Our target is YbeY from Actinomycetota, an endoribonuclease involved in ribosomal RNA maturation. The site is a stretch of beta sheet with helical residues and loops alongside it, where aromatic and aliphatic side chains lie among several acidic ones.

The target sequence: MAKSNNTLNVVFVDEQKEPSTELTVRNEEIVGLATAVLDEEGLSDRLIEVNIYFVDEESIANLNAQHMDQIGPTDVLAFPLDDPKKSDNHDEFLLLGDVVICPKVADRQATNHSYEAEISLLLIHGILHLLGYDHAKEDERLIMEKRQQDILQEYGLDKK

The binder we start from, a 120-residue nanobody: EVQLVESGGGLVQPGGSLRLSCAASGFTISTARMAWFRQAPGKEREFVAESLGGDGALYGASVVGRFTMSRDDSKNTVYLQMNSLRAEDTAVYYCAARPRGRLRSEFDYWGQGTLVTVSS

Predicted structure:
């Protein structure tokens, strides 16, 4: 059972027009993994909301073009808002930001592991981005990748 | 206490444009997730647009590239600019809000709706 404490509010919304019945991940699994990532990052005692969306290829391509100046669909985008490290008040409600995932792109990219593993990787990746990890610099990228692998192994999600 | 009032609907020809407004009272739109939905007669409600962090917005596949969501915090109002309208865009359009800090994923507040009819 994926259980969060009363301080973490993980919101999952599937906004796909016609979600595939074959490419399914339960809401409970998405919420549970996101909560686990925030807990592993030491945030389980914070009043935090994070929003997770599944969207169609056209929708994420529009976001990618307008917000990242890139053409075409991508697998995941992250839109950070509040930074927990910049708030001393643990009673303050923080909106961490949004993670937007395109399941159709994820399915195409899951060539060496399961669809579920790919979705898990993208979710972890997106949340770490909201927390300020940035893979544009080599040092930060290595730290982020190591953290992703550690979380996947702890929850048994690195299997092919 | 919380109210969302849509306006700007009407009759328009295919290829035309409309701008919908949603005036909010009883809360501040910057502290809420704001969205547009639509429902054609006899059909299920369809997602149209939703605000994201910063000034971003997520659009449904059927409207992306044609519709633009925006907001004016000083007027506590969100907008939906609808361009290149088609007959299939005919529906009642609803503004919805999910206040920040709720433990639910559903939109808690809904407007009464404004009718958009796209017809020759």
């Amino acid at each position: 059972m994926a259980k969060s404490n009363n301080t973490l509010n993980v919101v999952f919304v599937d906004e796909q027009k016609e979600p595939s019945t074959e490419l399914t991940v339960r809401n409970e699994e998405i919420v549970g993994l996101a909560t686990a990532v925030l807990d592993e990052e030491g945030l389980s005692d914070r009043l935090i909301e994070v929003n997770i969306y599944f969207v169609d290829e056209e929708s994420i391509a529009n976001l990618n073009a307008q917000h990242m100046d890139q053409i075409g669909p991508t697998d995941v985008l992250a839109f950070p808002l509040d930074d927990p490290k910049k708030s001393d008040n643990h009673d303050e409600f923080l909106l961490l930001g949004d993670v937007v995932i395109c399941p159709k792109v994820a399915d195409r990219q899951a060539t060496n592991h399961s669809y579920e593993a790919e979705i898990s990787l993208l979710l972890i990746h997106g949340i770490l981005h909201l927390l300020g990890y940035d893979h544009a610099k080599e040092d930060e990228r290595l730290i982020m990748e190591k953290r992703q692998q550690d979380i996947l192994q702890e929850y048994g999600l690195d299997k092919k | 206490e919380v109210q969302l009032v849509e306006s700007g609907g009407g009759l328009v020809q295919p290829g035309g444009s409309l701008r919908l407004s949603c005036a909010a009272s009883g809360f501040t739109i910057s502290t809420a997730r704001m969205a547009w939905f639509r429902q054609a007669p006899g059909k299920e409600r369809e997602f149209v647009a939703e605000s994201l962090g910063g000034d971003g917005a997520l659009y449904g596949a059927s409207v992306v590239g044609r519709f633009t969501m925006s907001r004016d915090d000083s007027k506590n109002t969100v907008y939906l600019q609808m361009n290149s309208l088609r007959a299939e865009d005919t529906a009642v359009y609803y503004c919805a809000a999910r206040p920040r800090g709720r433990l639910r994923s559903e939109f808690d507040y809904w407007g009464q709706g404004t009718l958009v009819t796209v017809s020759s």

Residues are numbered sequentially along each chain, without an antibody numbering scheme. All structures and binding effects here are computed, so experiments might tell a different story.

At the start, the binder's Arg33, in CDR1, forms a salt bridge with target Asp98. CDR2 sets Leu52 and Leu58 against target Tyr53 and its neighbours, while CDR3 reaches target Asn9, Glu49, Asn51, Asp82 and Phe93. This design is our first running best, and each variant is made from the running best of the moment.

## Variant 1: G56Q/L58Y

In the G56Q/L58Y variant, predicted recognition of the target is poorer than in the running best. Both swaps are in CDR2, where Gly56 only grazes target His67 and Leu58 rests against target Glu15, Tyr53 and Val55. The variant cannot be placed reliably, so its contacts are unknown. Tyrosine may be too bulky for the leucine's space, though the glutamine could also be responsible.

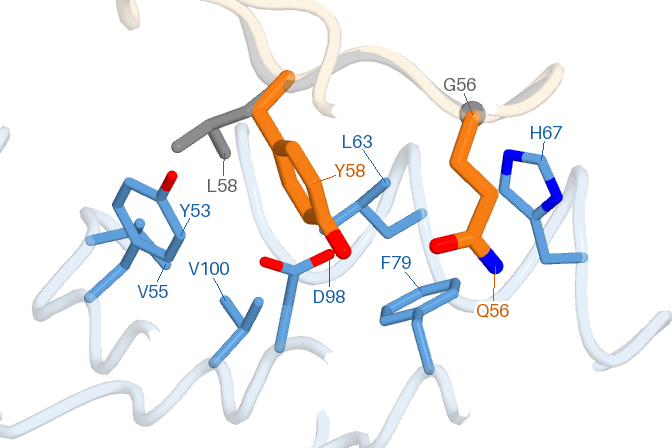
G56Q/L58Y laid onto the earlier pose near target Tyr53, Val55, His67 and Phe79, with old side chains gray, new ones orange and target residues blue. Dashes in these pictures mark polar contacts in a single prediction; the text follows the consensus of the predictions, so the two can differ.

## Variant 2: R100G/G101I

What R100G/G101I does, basically, is reduce predicted binding. In CDR3, Arg100 pairs with target Asp82 and leans on target Phe93, while the Gly101 backbone hydrogen-bonds to target Glu49. No dependable complex emerges after the swaps. Glycine leaves nothing to cover the phenylalanine, and isoleucine restricts a flexible stretch of backbone, so either could hurt.

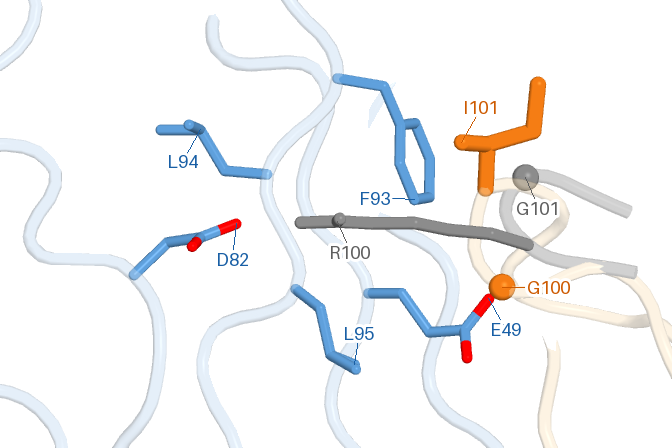
R100G/G101I overlaid on the earlier pose, beside target Glu49, Asp82 and Phe93.

## Variant 3: L52I/G101I

Modelled binding with L52I/G101I worsens. The binder's Leu52 nestles among target Tyr53, Leu63, Phe79 and Asp98. Isoleucine is just as greasy but branches closer to the backbone, which may spoil that fit. We have no trustworthy structure to check, however, and G101I is again a suspect.

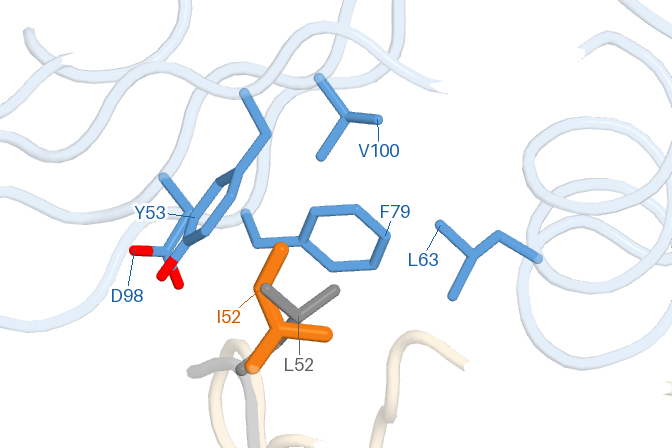
L52I among target Tyr53, Leu63, Phe79 and Asp98.

## Variant 4: Y59K/S105G

Once Y59K/S105G is introduced, the nanobody is predicted to become a weaker binder. Tyr59 in CDR2 makes a backbone hydrogen bond to target Ser59, and Ser105 in CDR3 brushes target Val11 and Phe12. Lysine could make the same backbone bond, and the variant's placement is uncertain, so the contacts don't explain the loss.

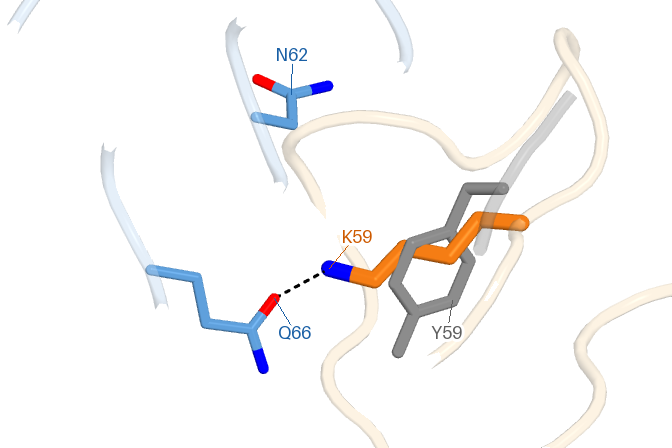
Y59K near target Asn62 and Gln66.

## Variant 5: L52V/R100G

In the L52V/R100G variant, computed recognition falls below that of the running best. Valine shortens the CDR2 side chain facing target Tyr53 and Phe79, and glycine removes the one reaching from CDR3 to target Asp82 and Phe93. The new arrangement is unresolved, but lost packing at either spot is a plausible cause.

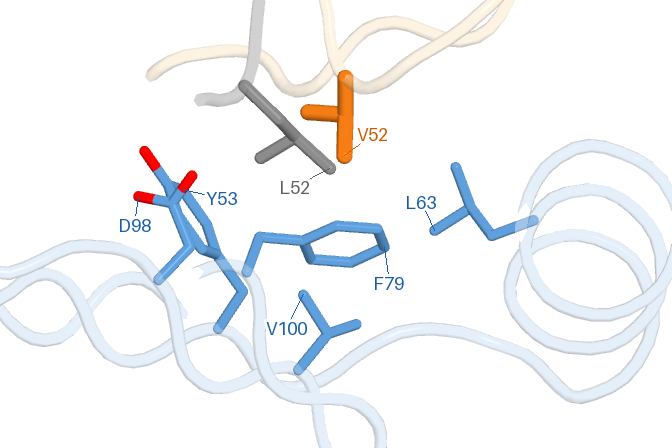
L52V facing target Tyr53, Leu63, Phe79 and Asp98.

## Variant 6: G54A/L58F

What G54A/L58F does is lower the expected affinity. In CDR2, Gly54 has only glancing contact with target Leu81, and Leu58 again gives way to an aromatic ring. As with tyrosine there, no convincing binding mode appears. That suggests a ring fits poorly beside target Tyr53 and Val55, although neither ring is tested alone.

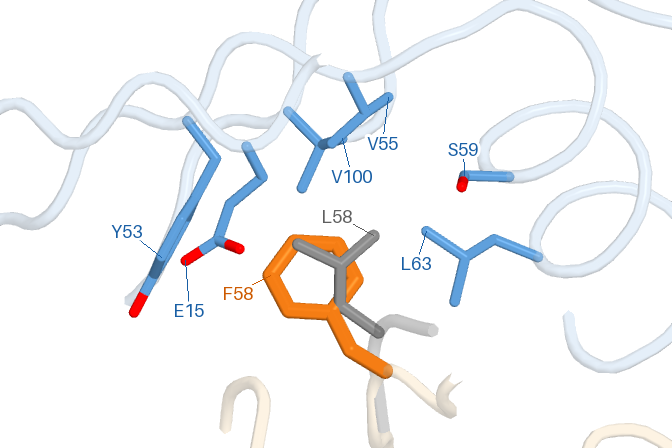
L58F beside target Glu15, Tyr53, Val55 and Leu63.

## Variant 7: R100L/G101Y

Predicted binding with R100L/G101Y worsens, and the starting design remains the running best. Leucine cannot keep the salt bridge to target Asp82, and tyrosine adds bulk where the CDR3 backbone meets target Glu49. The new contacts can't be read with confidence. Still, every variant replacing Gly101 has lost ground, hinting that the loop needs glycine's flexibility or small size.

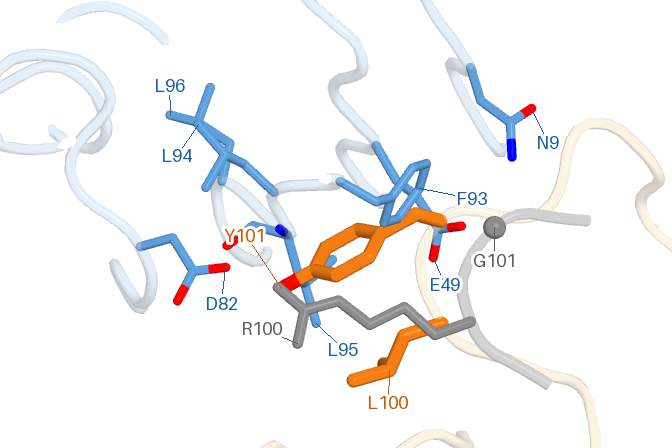
R100L/G101Y superimposed on the earlier pose, near target Glu49, Asp82, Phe93 and Leu95.

## Variant 8: R100Y/R104G

Once R100Y/R104G is introduced, the nanobody becomes a far tighter binder in the prediction. Tyr100 gives up the salt bridge to target Asp82 and lies against both Phe93 and Leu95, a hydrophobic patch that plausibly suits a flat ring. Further along CDR3, Arg104 has no lasting target contact, whereas its replacement, Gly104, lightly touches target Asn9 and Val11.

Elsewhere, framework Ser62 gains a hydrogen bond to target Lys17, while the binder's Leu52 and Leu103 lose their packing against target Tyr53 and Asn9, respectively. We can't divide the credit between the swaps, and both go forward in the new running best.

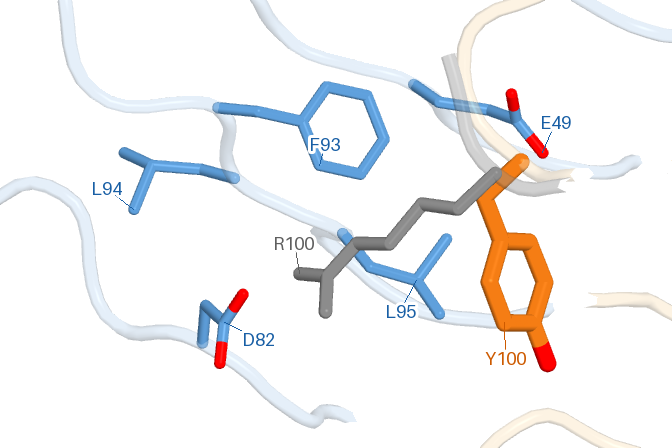
R100Y with target Asp82, Phe93 and Leu95.

## Variant 9: L58I/G104R

In the L58I/G104R variant, predicted recognition is far poorer than in the running best. By now the binder's Leu58 sits against target Tyr53, Val55, Leu63 and Val100, and isoleucine's different branching may not fit there. Restoring Arg104 also puts a long, charged side chain where glycine skims target Asn9 and Val11. With no reliable pose, either explanation remains possible, and both swaps are dropped.

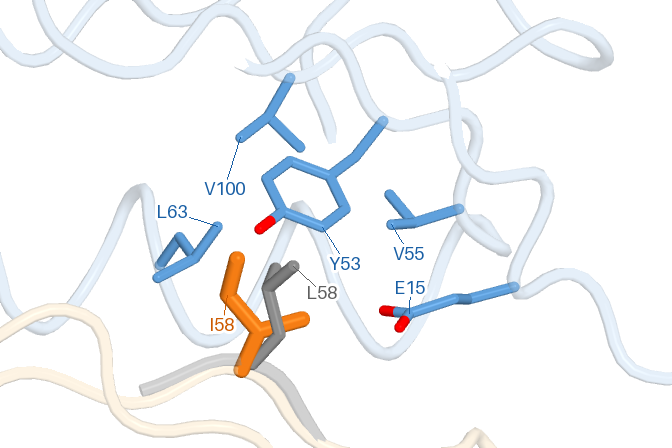
L58I laid onto the earlier pose, among target Tyr53, Val55, Leu63 and Val100.

## Variant 10: G56I/D108E

What G56I/D108E does, basically, is boost predicted binding. Where Gly56 hardly reaches target His67, Ile56 settles against both His67 and Phe79. The binder's Leu52 regains target Tyr53 and lets go of Phe79, and its Arg33 loses a hydrogen bond to that tyrosine.

Position 108, in CDR3, makes no consistent target contact with either acid. Covering the two rings with a hydrophobic side chain is therefore the likelier explanation, though that swap isn't isolated. Both swaps join the running best.

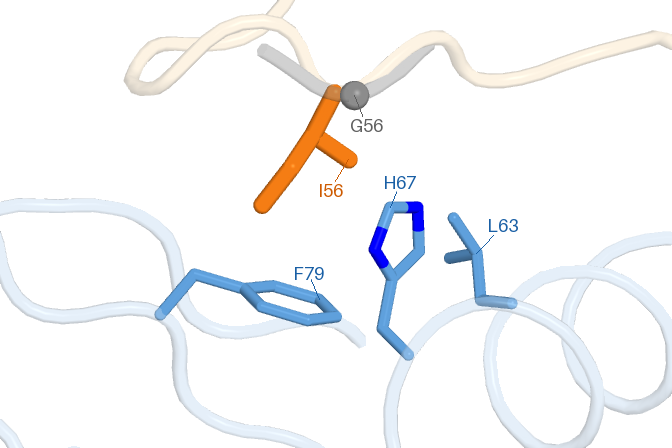
G56I next to target Leu63, His67 and Phe79.

## Variant 11: G53D/Y59K

Computed binding with G53D/Y59K worsens sharply. In CDR2, the Gly53 backbone hydrogen-bonds to target Asp98; Asp53 loses that bond and contacts target Leu81 instead. Lys59 keeps the backbone bond to target Ser59. The binder also loses Leu52's contact with target Asp98 and Ser62's bond to target Lys17.

Repulsion between the two aspartates is a reasonable inference. But Y59K has now appeared in two losing variants, so it may share the blame.

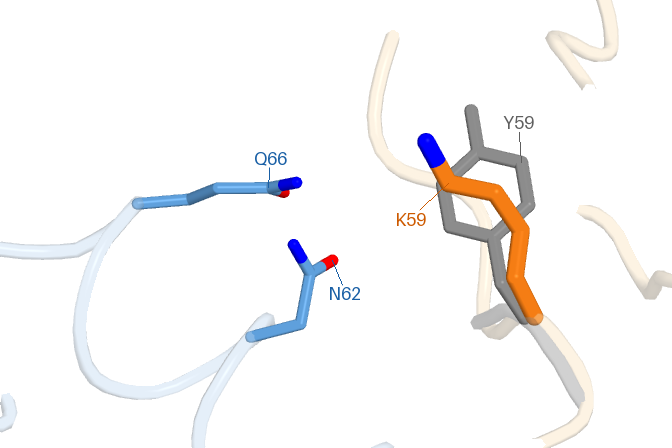
Y59K shown with target Asn62 and Gln66.

## Variant 12: L103E/G104I

Once L103E/G104I is introduced, the nanobody is predicted to bind about as tightly as before, and the running best stays. CDR3 position 103 just skims target Asn9 as either leucine or glutamate. Ile104 makes no stable target contact, and the binder's Arg33 recovers its hydrogen bond to target Tyr53. Glycine is evidently not essential at 104, so any earlier benefit there may have come from removing arginine.

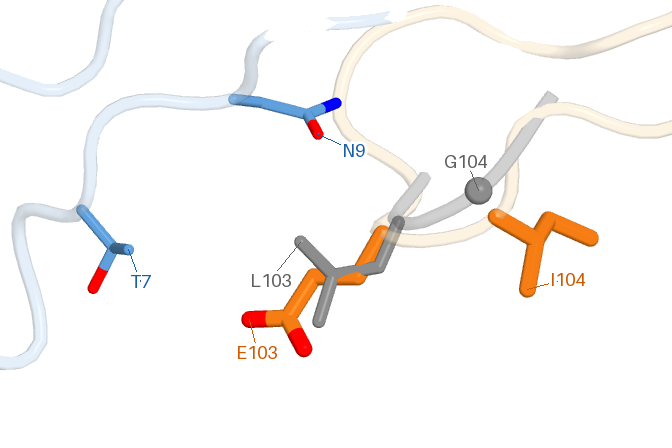
L103E/G104I near target Thr7 and Asn9.

## Variant 13: L52M/L103T

In the L52M/L103T variant, modelled recognition is about equal to that of the running best. The flexible Met52 keeps leucine's contacts with target Tyr53 and Asp98 and adds Phe79 and Val100. The binder's Leu58 picks up target Glu15, while Thr103 stays at the fringe by target Asn9. More contacts need not mean a better design, and neither swap is kept.

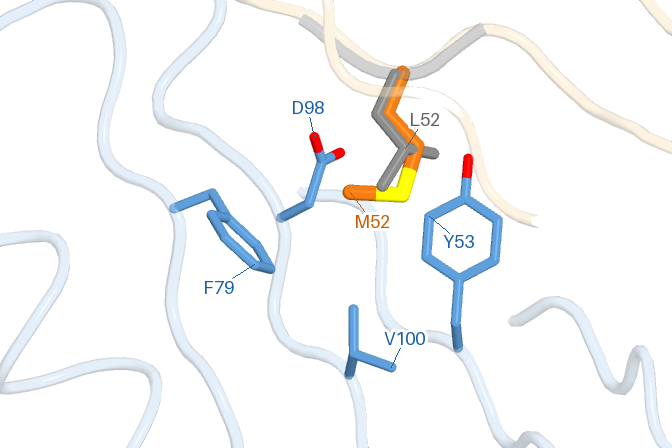
L52M among target Tyr53, Phe79, Asp98 and Val100.

## Variant 14: R33M/Y100N

What R33M/Y100N does is greatly reduce predicted binding. In CDR1, neutral methionine cannot replace Arg33's salt bridge to target Asp98. In CDR3, small, polar asparagine is a poor substitute for a ring against target Phe93 and Leu95. The variant finds no well-defined position on the target, and either loss, or both, could be why.

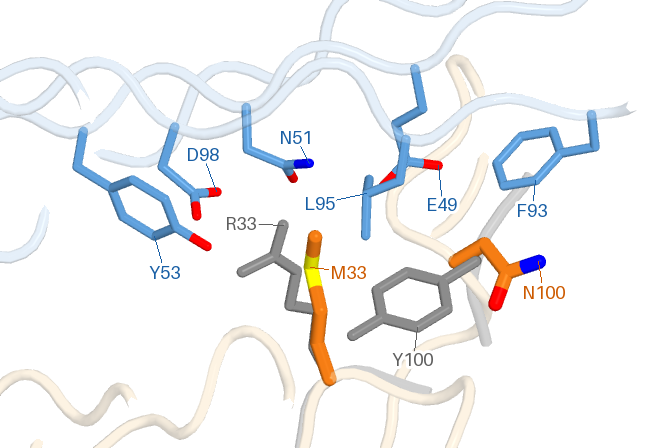
R33M/Y100N overlaid on the earlier pose, with target Tyr53, Phe93, Leu95 and Asp98.

## Variant 15: I56V/R98L

Expected binding with I56V/R98L worsens. Val56 still meets target His67 and Phe79, as isoleucine does. In CDR3, however, Arg98 has a salt bridge to target Glu49 and a hydrogen bond to target Asn51, and Leu98 finds no steady partner. The binder's Arg33 also loses its bridge to target Asp98, although Tyr100 gains contact with target Glu49. The missing polar links seem the likelier cause, and neither swap goes forward.

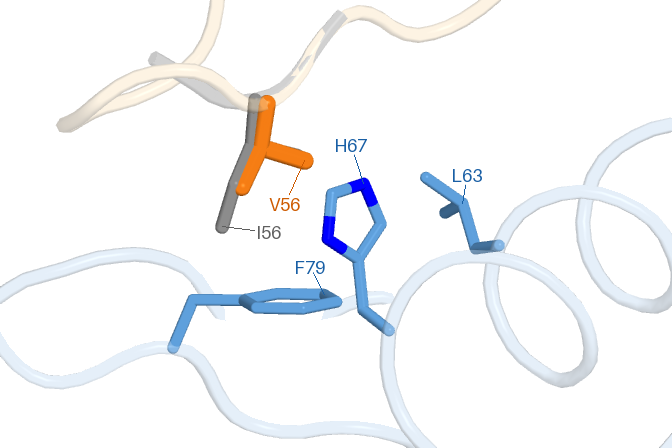
I56V beside target Leu63, His67 and Phe79.

## What this target wants

The best design overall is variant 10, which carries G56I/R100Y/R104G/D108E and is predicted to bind far better than the start, with a confidently modelled interface.

Its sequence: EVQLVESGGGLVQPGGSLRLSCAASGFTISTARMAWFRQAPGKEREFVAESLGGDIALYGASVVGRFTMSRDDSKNTVYLQMNSLRAEDTAVYYCAARPYGRLGSEFEYWGQGTLVTVSS

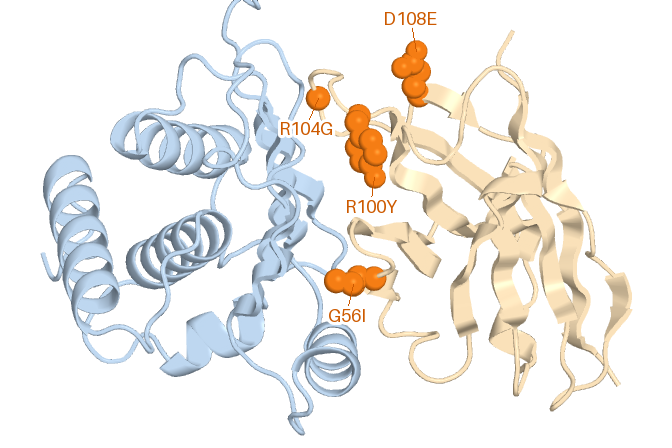
The whole final complex, with the target pale blue, the binder pale orange and side chains that differ from the start as orange spheres.

Because the swaps come in pairs, lessons about single positions are inferences. The predictions favor hydrophobic cover for two target patches. On one, the binder's Leu52 and Leu58 meet target Tyr53, with Ile56 over target His67 and Phe79; methionine is tolerated at 52. On the other, the binder's aromatic Tyr100 covers target Phe93 and Leu95.

They also favor positive partners for the target's acids: binder Arg33 for target Asp98, and binder Arg98 for target Glu49. Glycines at binder positions 53 and 101 offer backbone hydrogen bonds to those same acids. Position 103 is forgiving, and 104 accepts glycine or isoleucine.

In the binder, the predictions argue against rings or isoleucine at 58, beta-branched residues at 52, aspartate at 53, lysine at 59, bulk at 101 and probably arginine at 104. They also discourage shrinking the side chain at 100 or giving up the arginines at 33 and 98.